Fitting a minibinder to a MarR-type protein

The binder covers a largely helical surface of the target, an HTH MarR-type domain-containing protein from Burkholderiaceae, where exposed leucines lie beside a positively charged patch. All structures and outcomes here are computed predictions, untested by experiment.

Target: MPKKTTLPLTPQQQVHLALSSELVLSARAWRKTADSALTGFGLSSAAALPLLLIGRRGNDGVRQVTLAHELGIEGPSLVRLLDQLCMQQLARRDDDPADGRAKIVSLTENGVRLAGKLEAHLAQLRASLLEAFSDDELQIALRVIRSFSSAVGASSVS

Starting binder: SKYERHAELWAQYDKAYDEWDAKKKELEEMGLGNVSEEEMEELNRMDQRSESLAAQMREVLAQ

Structure prediction before any mutation:
Amino acid sequence: MPKKTTLPLTPQQQVHLALSSELVLSARAWRKTADSALTGFGLSSAAALPLLLIGRRGNDGVRQVTLAHELGIEGPSLVRLLDQLCMQQLARRDDDPADGRAKIVSLTENGVRLAGKLEAHLAQLRASLLEAFSDDELQIALRVIRSFSSAVGASSVS
Amino acid sequence: SKYERHAELWAQYDKAYDEWDAKKKELEEMGLGNVSEEEMEELNRMDQRSESLAAQMREVLAQ
Repeated sequence: MPKKTTLPLTPQQQVHLALSSELVLSARAWRKTADSALTGFGLSSAAALPLLLIGRRGNDGVRQVTLAHELGIEGPSLVRLLDQLCMQQLARRDDDPADGRAKIVSLTENGVRLAGKLEAHLAQLRASLLEAFSDDELQIALRVIRSFSSAVGASSVS
Repeated sequence: SKYERHAELWAQYDKAYDEWDAKKKELEEMGLGNVSEEEMEELNRMDQRSESLAAQMREVLAQ
């Protein structure tokens, strides 16, 4: 039998493991909840997130490459989702003058209205989950969660 | 140990989640109106399996 298992985790070590594990589990559970909540708005769940992310950029739009990176999907998959949004007159694409192969995506007026409805619905979902917590509790939680992002930057420097 | 059991469950959870996610994307590409009740039930069972594994991971750490 391997002896790779060390001494039992201390209580603090158990909390640390639970926090890092929960970060993944809860992010995935939230994604499922959000996707399910958005299916009633006439979009596939796959198309709803790009719509929301473009809407959060405002009037400037967003480069397709940047959007694909944020969504964690390949460029061709994003092109199909954007084609869907454009066919529904929710989004538009313009050429990037600096790079003929790049596009900038923005929302139409109909796209902005739909994104607003989706955002309001998600805000209600977040409120139902979070309004029992004080602002201090939420700010502490944010600080803890964001520390995991800082670790990526620190690893790059070493 | 708790650590080893949690790691084993994590591997099972990750695989179950990836399988569910791939199936969900496949069915969405078909169009939800073209998906049979059997296919939706299978997707639901796959979802329940991944969620059950997540619950077991939480329980291991709560002990």

The 63-residue binder lays two helices across target Leu17, Leu25, Arg28 and Lys32. Each variant is made from the template, the best design so far. Swapped residues always belong to the binder, and the partners they touch belong to the target.

Problem 1. Ser1→Gly and Glu4→Ile change residues without steady contacts, while Arg58→Lys changes a second-helix residue that salt-bridges Glu22 and rests against Leu25. What is the consequence for binding?

Solution. Predicted binding is reduced, with no reliable placement on the target. Lysine keeps the charge but may lack arginine's reach.

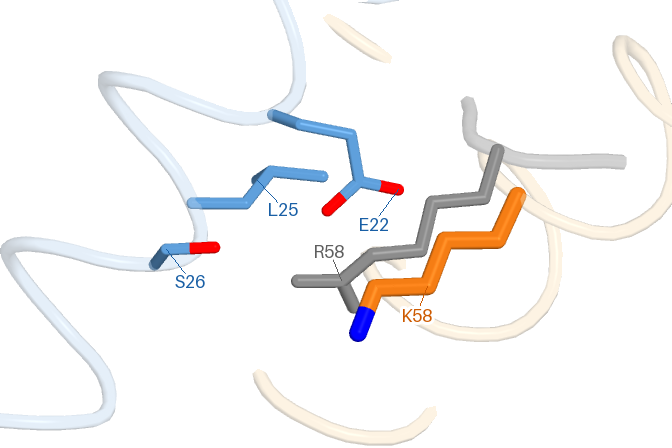
Arg58→Lys beside target Glu22, Leu25 and Ser26, with the old side chain gray, the new orange and the target blue. Here and below, any dashes link polar atoms that lie close in one sampled model; the discussion ignores those that don't recur across predictions.

Problem 2. Asp14→Ser and Glu28→Lys alter the first helix, and Glu51→Arg the second. Asp14 salt-bridges Arg28, Glu28 hydrogen-bonds to Ser45, and Glu51 salt-bridges Lys32. Where does this variant stand?

Solution. Far behind the template in predicted binding, with its position uncertain. Losing three acids and adding two bases probably suits the positive patch poorly.

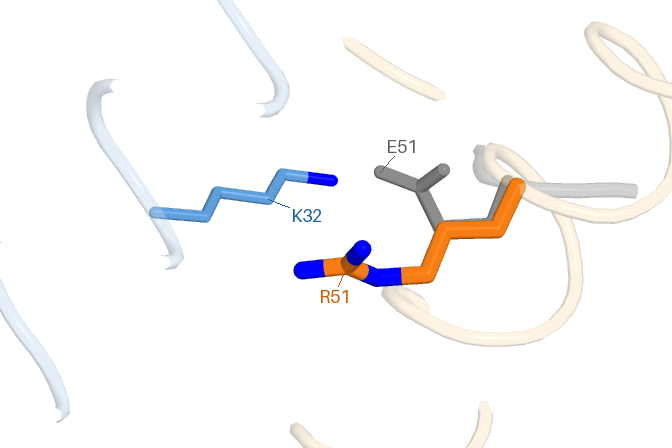
Glu51→Arg beside target Lys32.

Problem 3. Glu28→Asn, Glu51→Leu and Met57→Leu change the partners of Ser45, Lys32 and Leu25, respectively. Is this a better binder?

Solution. No, it is predicted to be poorer. Leu57 still meets Leu25, but Asn28 only grazes Ala46 and Leu51 only grazes Lys32. Binder Lys24 also loses its hydrogen bond to Ser45, so missing polar contacts are the likely cost.

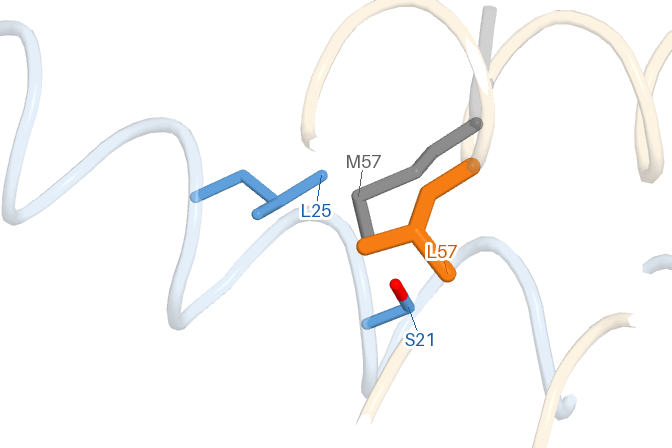
Met57→Leu beside target Ser21 and Leu25.

Problem 4. Binder Glu29 brushes Arg80, Arg58 contacts Glu22 and Leu25, and Leu61 lies against Leu17 and Ala18. Does binding survive Glu29→Val, Arg58→Pro and Leu61→Ala intact?

Solution. No, it is expected to weaken, and no dependable arrangement emerges. Proline may disturb the second helix, while alanine offers less nonpolar surface.

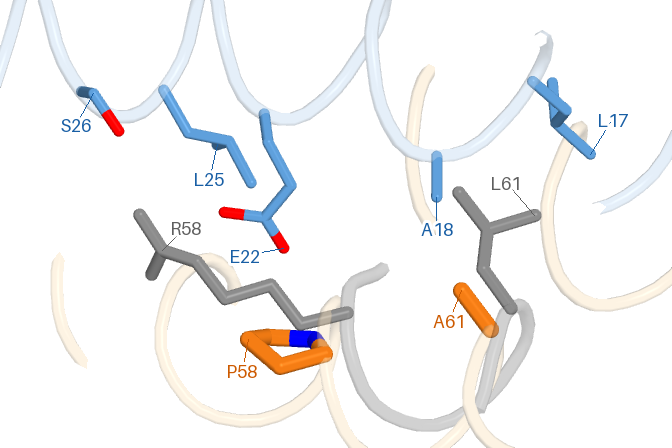
Arg58→Pro and Leu61→Ala near target Leu17, Ala18, Glu22 and Leu25.

Problem 5. Glu4→Phe changes a residue with no steady partner, Arg58→Ala the partner of Glu22 and Leu25, and Leu61→Asn that of Leu17 and Ala18. What happens to binding?

Solution. Computed binding falls. Asn61 hydrogen-bonds to Ser21 and Glu22, but Ala58 hardly reaches the target. Binder Lys24 loses its bonds to Asp35 and Ser45, and binder Ser50 its bond to Lys32. The losses apparently outweigh the gains.

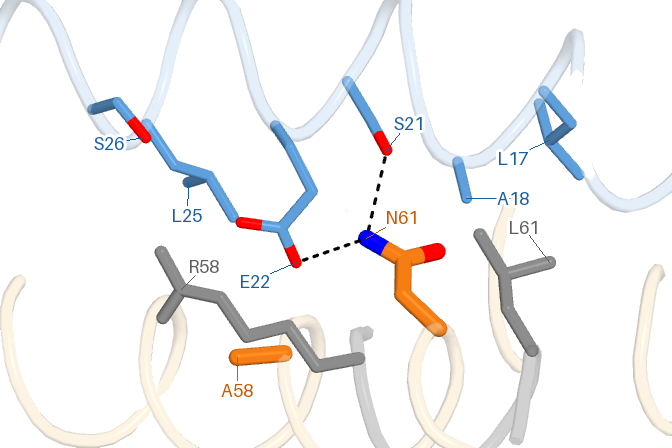
Leu61→Asn and Arg58→Ala near target Ala18, Ser21, Glu22 and Leu25.

Problem 6. Binder Tyr13 lies against Leu25 and Arg28, Glu28 hydrogen-bonds to Ser45, and Ser50 to Lys32. Where do Tyr13→Asp, Glu28→Asp and Ser50→Glu leave the variant?

Solution. Ahead in predicted binding, so it becomes the template with all three swaps. Asp13 salt-bridges Arg28, Glu50 salt-bridges Lys32, and Asp28 sits against Ser44. Binder Tyr17 and Asp21 gain bonds to Arg31 and binder Tyr3 meets Leu17, although some contacts go, including binder Lys2's bond to Gln14. Better charge matching probably helps, but no single swap can be credited.

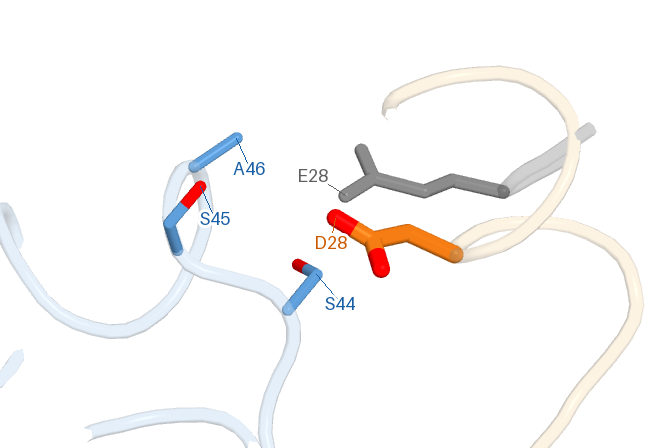
Glu28→Asp beside target Ser44, Ser45 and Ala46.

Problem 7. Binder Tyr3 covers Leu9 and Leu17, Asp21 salt-bridges Arg31, and Ala54 touches Leu25. Do Tyr3→Ile, Asp21→Glu and Ala54→Asn make a better binder?

Solution. No, a poorer one is predicted. Ile3 keeps only Leu9, and Glu21 scarcely touches Arg31. Asn54 meets Leu25, which binder Arg58 leaves. Thinner leucine coverage and the lost bridge may both matter.

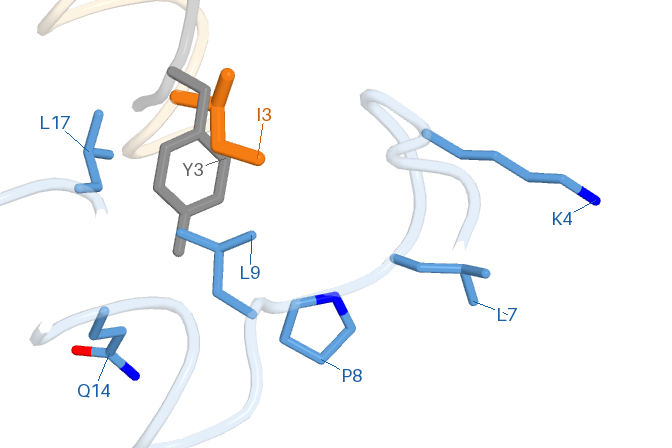
Tyr3→Ile near target Leu9, Gln14 and Leu17.

Problem 8. Binder Tyr17 leans on Arg28 and hydrogen-bonds to Arg31, Glu50 pairs with Lys32, and Met57 touches Leu25. Does binding withstand Tyr17→Gly, Glu50→Lys and Met57→Gln?

Solution. No, modelled binding weakens greatly, and the binder cannot be placed reliably. Plausibly, glycine removes packing and loosens the helix, lysine repels target Lys32, and glutamine suits Leu25 less well.

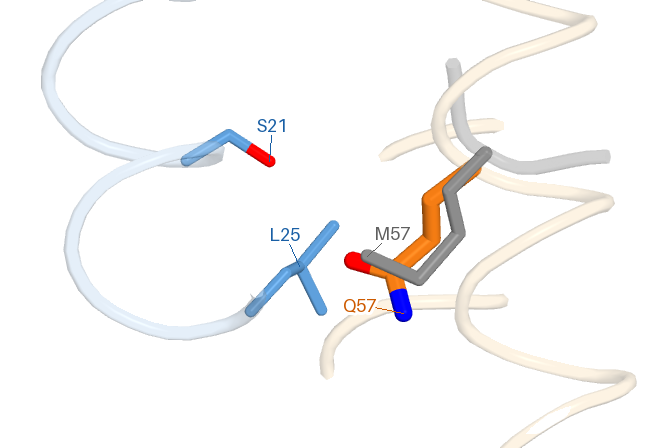
Met57→Gln beside target Ser21 and Leu25.

Problem 9. Binder Trp10 rests on Ser21 and Val24, Asp13 pairs with Arg28, and Asp28 touches Ser44. What is the effect of Trp10→Met, Asp13→Tyr and Asp28→Glu?

Solution. Predicted binding is greatly reduced. Met10 keeps only Val24, Tyr13 lies against Leu25 and Arg28, and Glu28 meets Ser45 and Ala46. Position 13's salt bridge disappears, as do the bonds from binder Tyr17 and Asp21 to Arg31, suggesting that these arginine contacts matter.

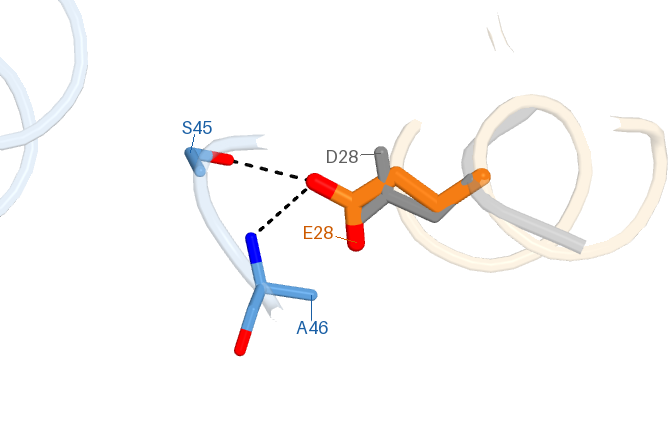
Asp28→Glu near target Ser45 and Ala46, with the old binder laid onto the new pose.

Problem 10. Met57→Ala, Arg58→Trp and Leu61→Phe change residues that together cover Leu17, Ala18 and Leu25 and salt-bridge Glu22. How does this variant compare with the template?

Solution. It falls far behind in computed binding, without a trustworthy bound position. The bridge to Glu22 can no longer form, and the bulky rings may fit badly.

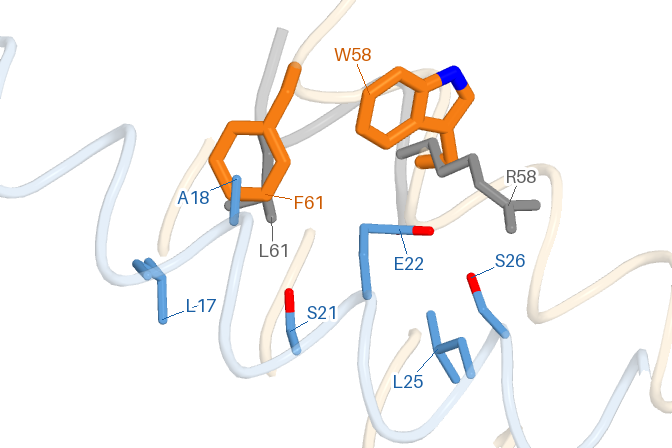
Leu61→Phe and Arg58→Trp near target Leu17, Ala18, Glu22 and Leu25.

Problem 11. Binder Trp10 touches Ser21 and Val24, Lys25 has no steady partner, and Asp47 salt-bridges Lys32. Is the variant with Trp10→Gln, Lys25→Arg and Asp47→Asn a better binder?

Solution. Yes, it is predicted to be better, and all three swaps enter the template. Asn47 hydrogen-bonds to Lys32, Gln10 has no lasting contact, and Arg25 sits near the similarly charged Arg31. These contacts do not explain the gain. It may arise elsewhere, as binder Tyr17 now meets Lys32 and binder Lys24 and Asp28 hydrogen-bond to Ser45.

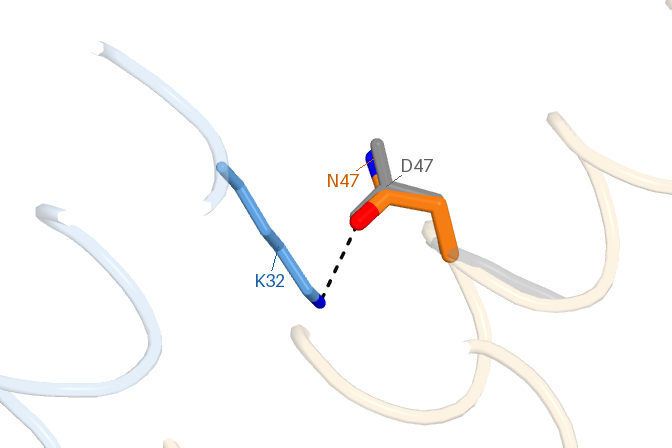
Asp47→Asn near target Lys32, with the old binder laid onto the new pose.

Problem 12. Binder Tyr3 covers Leu9 and Leu17, Glu29 now bonds to Ser77 and Arg80, and Arg58 contacts Glu22 and Leu25. Does binding hold up under Tyr3→His, Glu29→Ser and Arg58→Leu?

Solution. No, it is expected to weaken. His3 keeps only Leu9, Ser29 just brushes Arg80, and Leu58 touches both old partners without a salt bridge. Binder Asp28 also loses its hydrogen bonds, so lost polar contacts probably contribute.

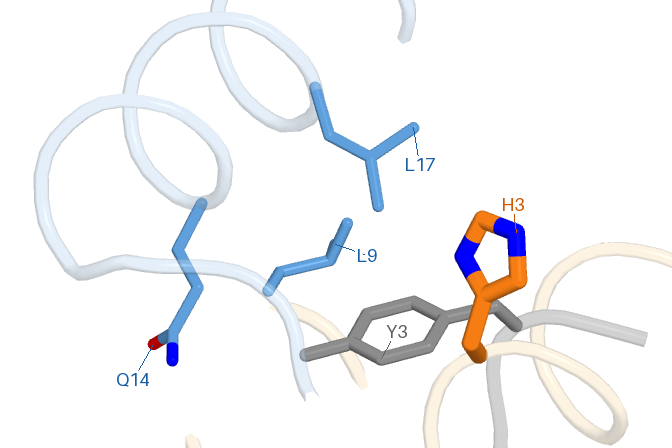
Tyr3→His near target Leu9, Gln14 and Leu17.

Problem 13. Binder Asp13 pairs with Arg28, and Glu29 with Ser77 and Arg80. Binder Asp28 nestles against Ser44 and hydrogen-bonds to Ser45, the Ala46 backbone and, through its own backbone, Gln84. What follows from Asp13→Glu, Asp28→Phe and Glu29→Lys?

Solution. Predicted binding drops sharply. Glu13 keeps the bridge, but Phe28 retains only Ser44, and Lys29 has no steady partner. Dismantling this polar network is the likely cause.

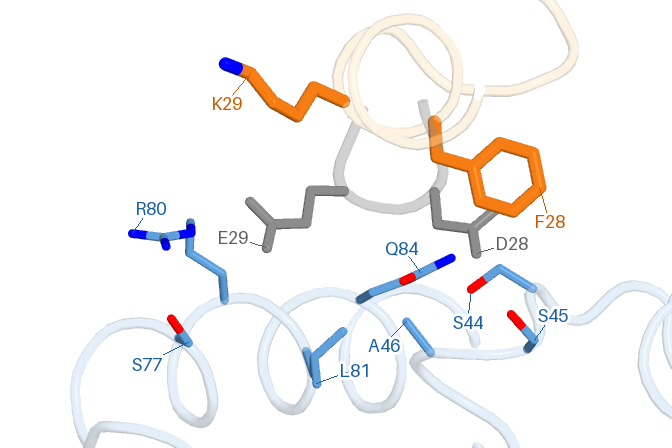
Asp28→Phe and Glu29→Lys near target Ser44, Ser45, Ala46, Ser77, Arg80 and Gln84.

Problem 14. Leu32, in the binder's loop, rests on Gly42 and Leu43, while Glu51 grazes Lys32 and Ala54 touches Leu25. Where does the variant with Leu32→Met, Glu51→Met and Ala54→Leu stand?

Solution. Far behind the template in modelled binding, and its placement is unresolved. Crowding at position 54 is one possibility, but there are no dependable contacts to confirm it.

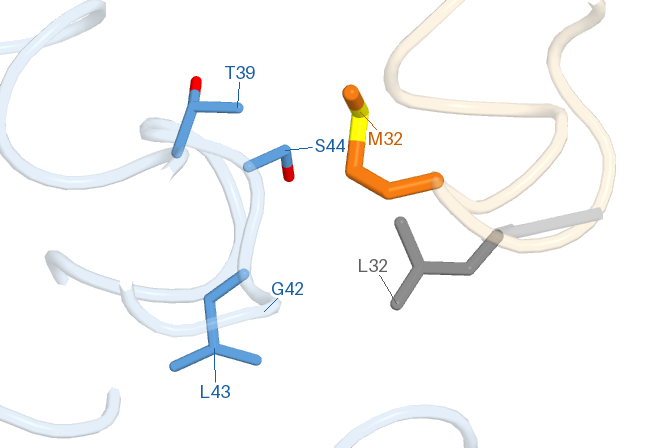
Leu32→Met near target Thr39, Gly42, Leu43 and Ser44.

Problem 15. Binder Glu4 brushes Thr5, Leu32 rests on Gly42 and Leu43, and Glu50 salt-bridges Lys32. Do Glu4→Thr, Leu32→Ile and Glu50→Ile give a better binder?

Solution. No, it is predicted to be much poorer. Thr4 has no steady contact, Ile32 keeps both partners, and Ile50 hardly meets Lys32. The missing salt bridge is the clearest suspect, though it is not tested alone.

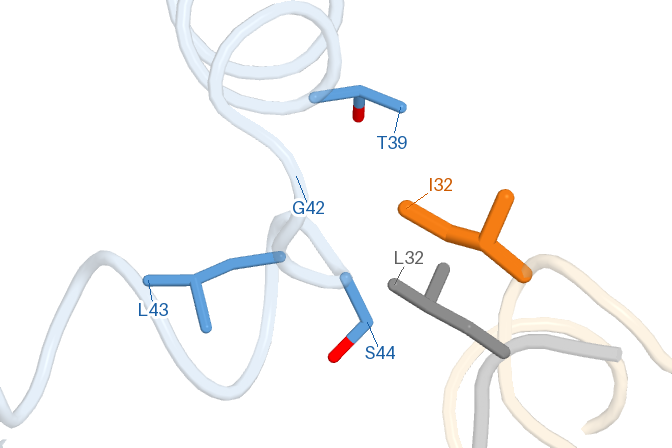
Leu32→Ile near target Thr39, Gly42, Leu43 and Ser44.

Problem 16. Binder His6, Lys24 and Asn47 hydrogen-bond to Ser21, Ser45 and Lys32, respectively. Does binding survive His6→Tyr, Lys24→Leu and Asn47→Asp intact?

Solution. No, computed binding weakens greatly. Tyr6 keeps its bond and adds Leu17, and Asp47 salt-bridges Lys32. However, Leu24 only skims Arg31, Asp35 and Ser45, binder Tyr17 leaves Lys32, and binder Glu29 loses its bridge to Arg80. Leucine may be ill suited to these polar surroundings.

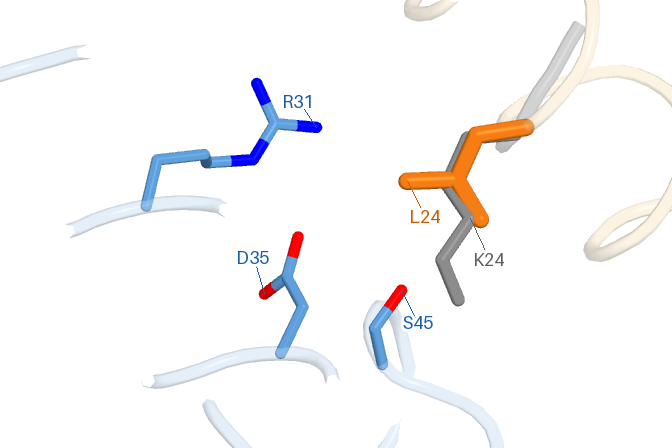
Lys24→Leu near target Arg31, Asp35 and Ser45.

Problem 17. Binder Tyr3 covers Leu9 and Leu17, Glu4 brushes Thr5, and Asp28 contacts Ser44, Ser45, Ala46 and Gln84. How do Tyr3→Gln, Glu4→Phe and Asp28→Ala affect binding?

Solution. Predicted binding is reduced. Gln3 touches Leu9 and hydrogen-bonds to Thr6, Phe4 finds no steady partner, and Ala28 keeps only its backbone bond to Gln84. Binder Tyr17 and Asp21 lose their bonds to Arg31, and binder Lys24 its bond to Ser45, hinting that the first helix sits less well.

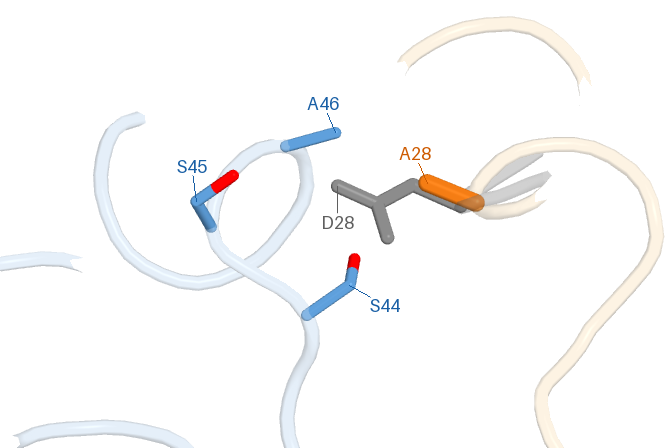
Asp28→Ala beside target Ser44, Ser45 and Ala46.

The best design is variant 11, predicted to bind far better than the start and with a confidently modelled interface. It carries Trp10→Gln, Tyr13→Asp, Lys25→Arg, Glu28→Asp, Asp47→Asn and Ser50→Glu.

Final binder: SKYERHAELQAQDDKAYDEWDAKKRELDEMGLGNVSEEEMEELNRMNQREESLAAQMREVLAQ

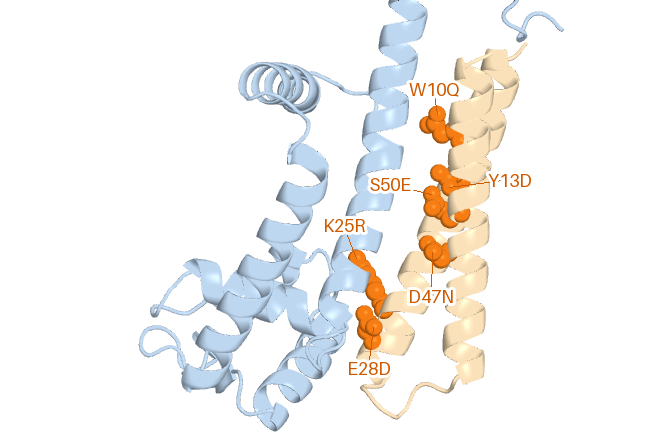
The final complex, with the target pale blue, the binder pale orange and side chains that differ from the start as orange spheres.

Because the swaps come in groups, each position's needs are inferred. The predictions favor acids at binder positions 13, 14, 21 and 50, facing target Arg28, Arg31 and Lys32, supported by the binder's aromatic Tyr17 and Trp20 and polar Asn47. They also favor binder Lys24 and the short Asp28 beside target Ser45, and binder Glu29 beside target Ser77 and Arg80.

For the target's leucines, they favor nonpolar contact from binder Tyr3, Leu32, the small Ala54, Met57 and Leu61, with Arg58 both covering target Leu25 and pairing with Glu22. They disfavor turning interface acids into bases, replacing the polar side chains at 24, 28 and 50 with nonpolar ones, adding bulky rings at 58 and 61, and putting glycine or proline within the helices.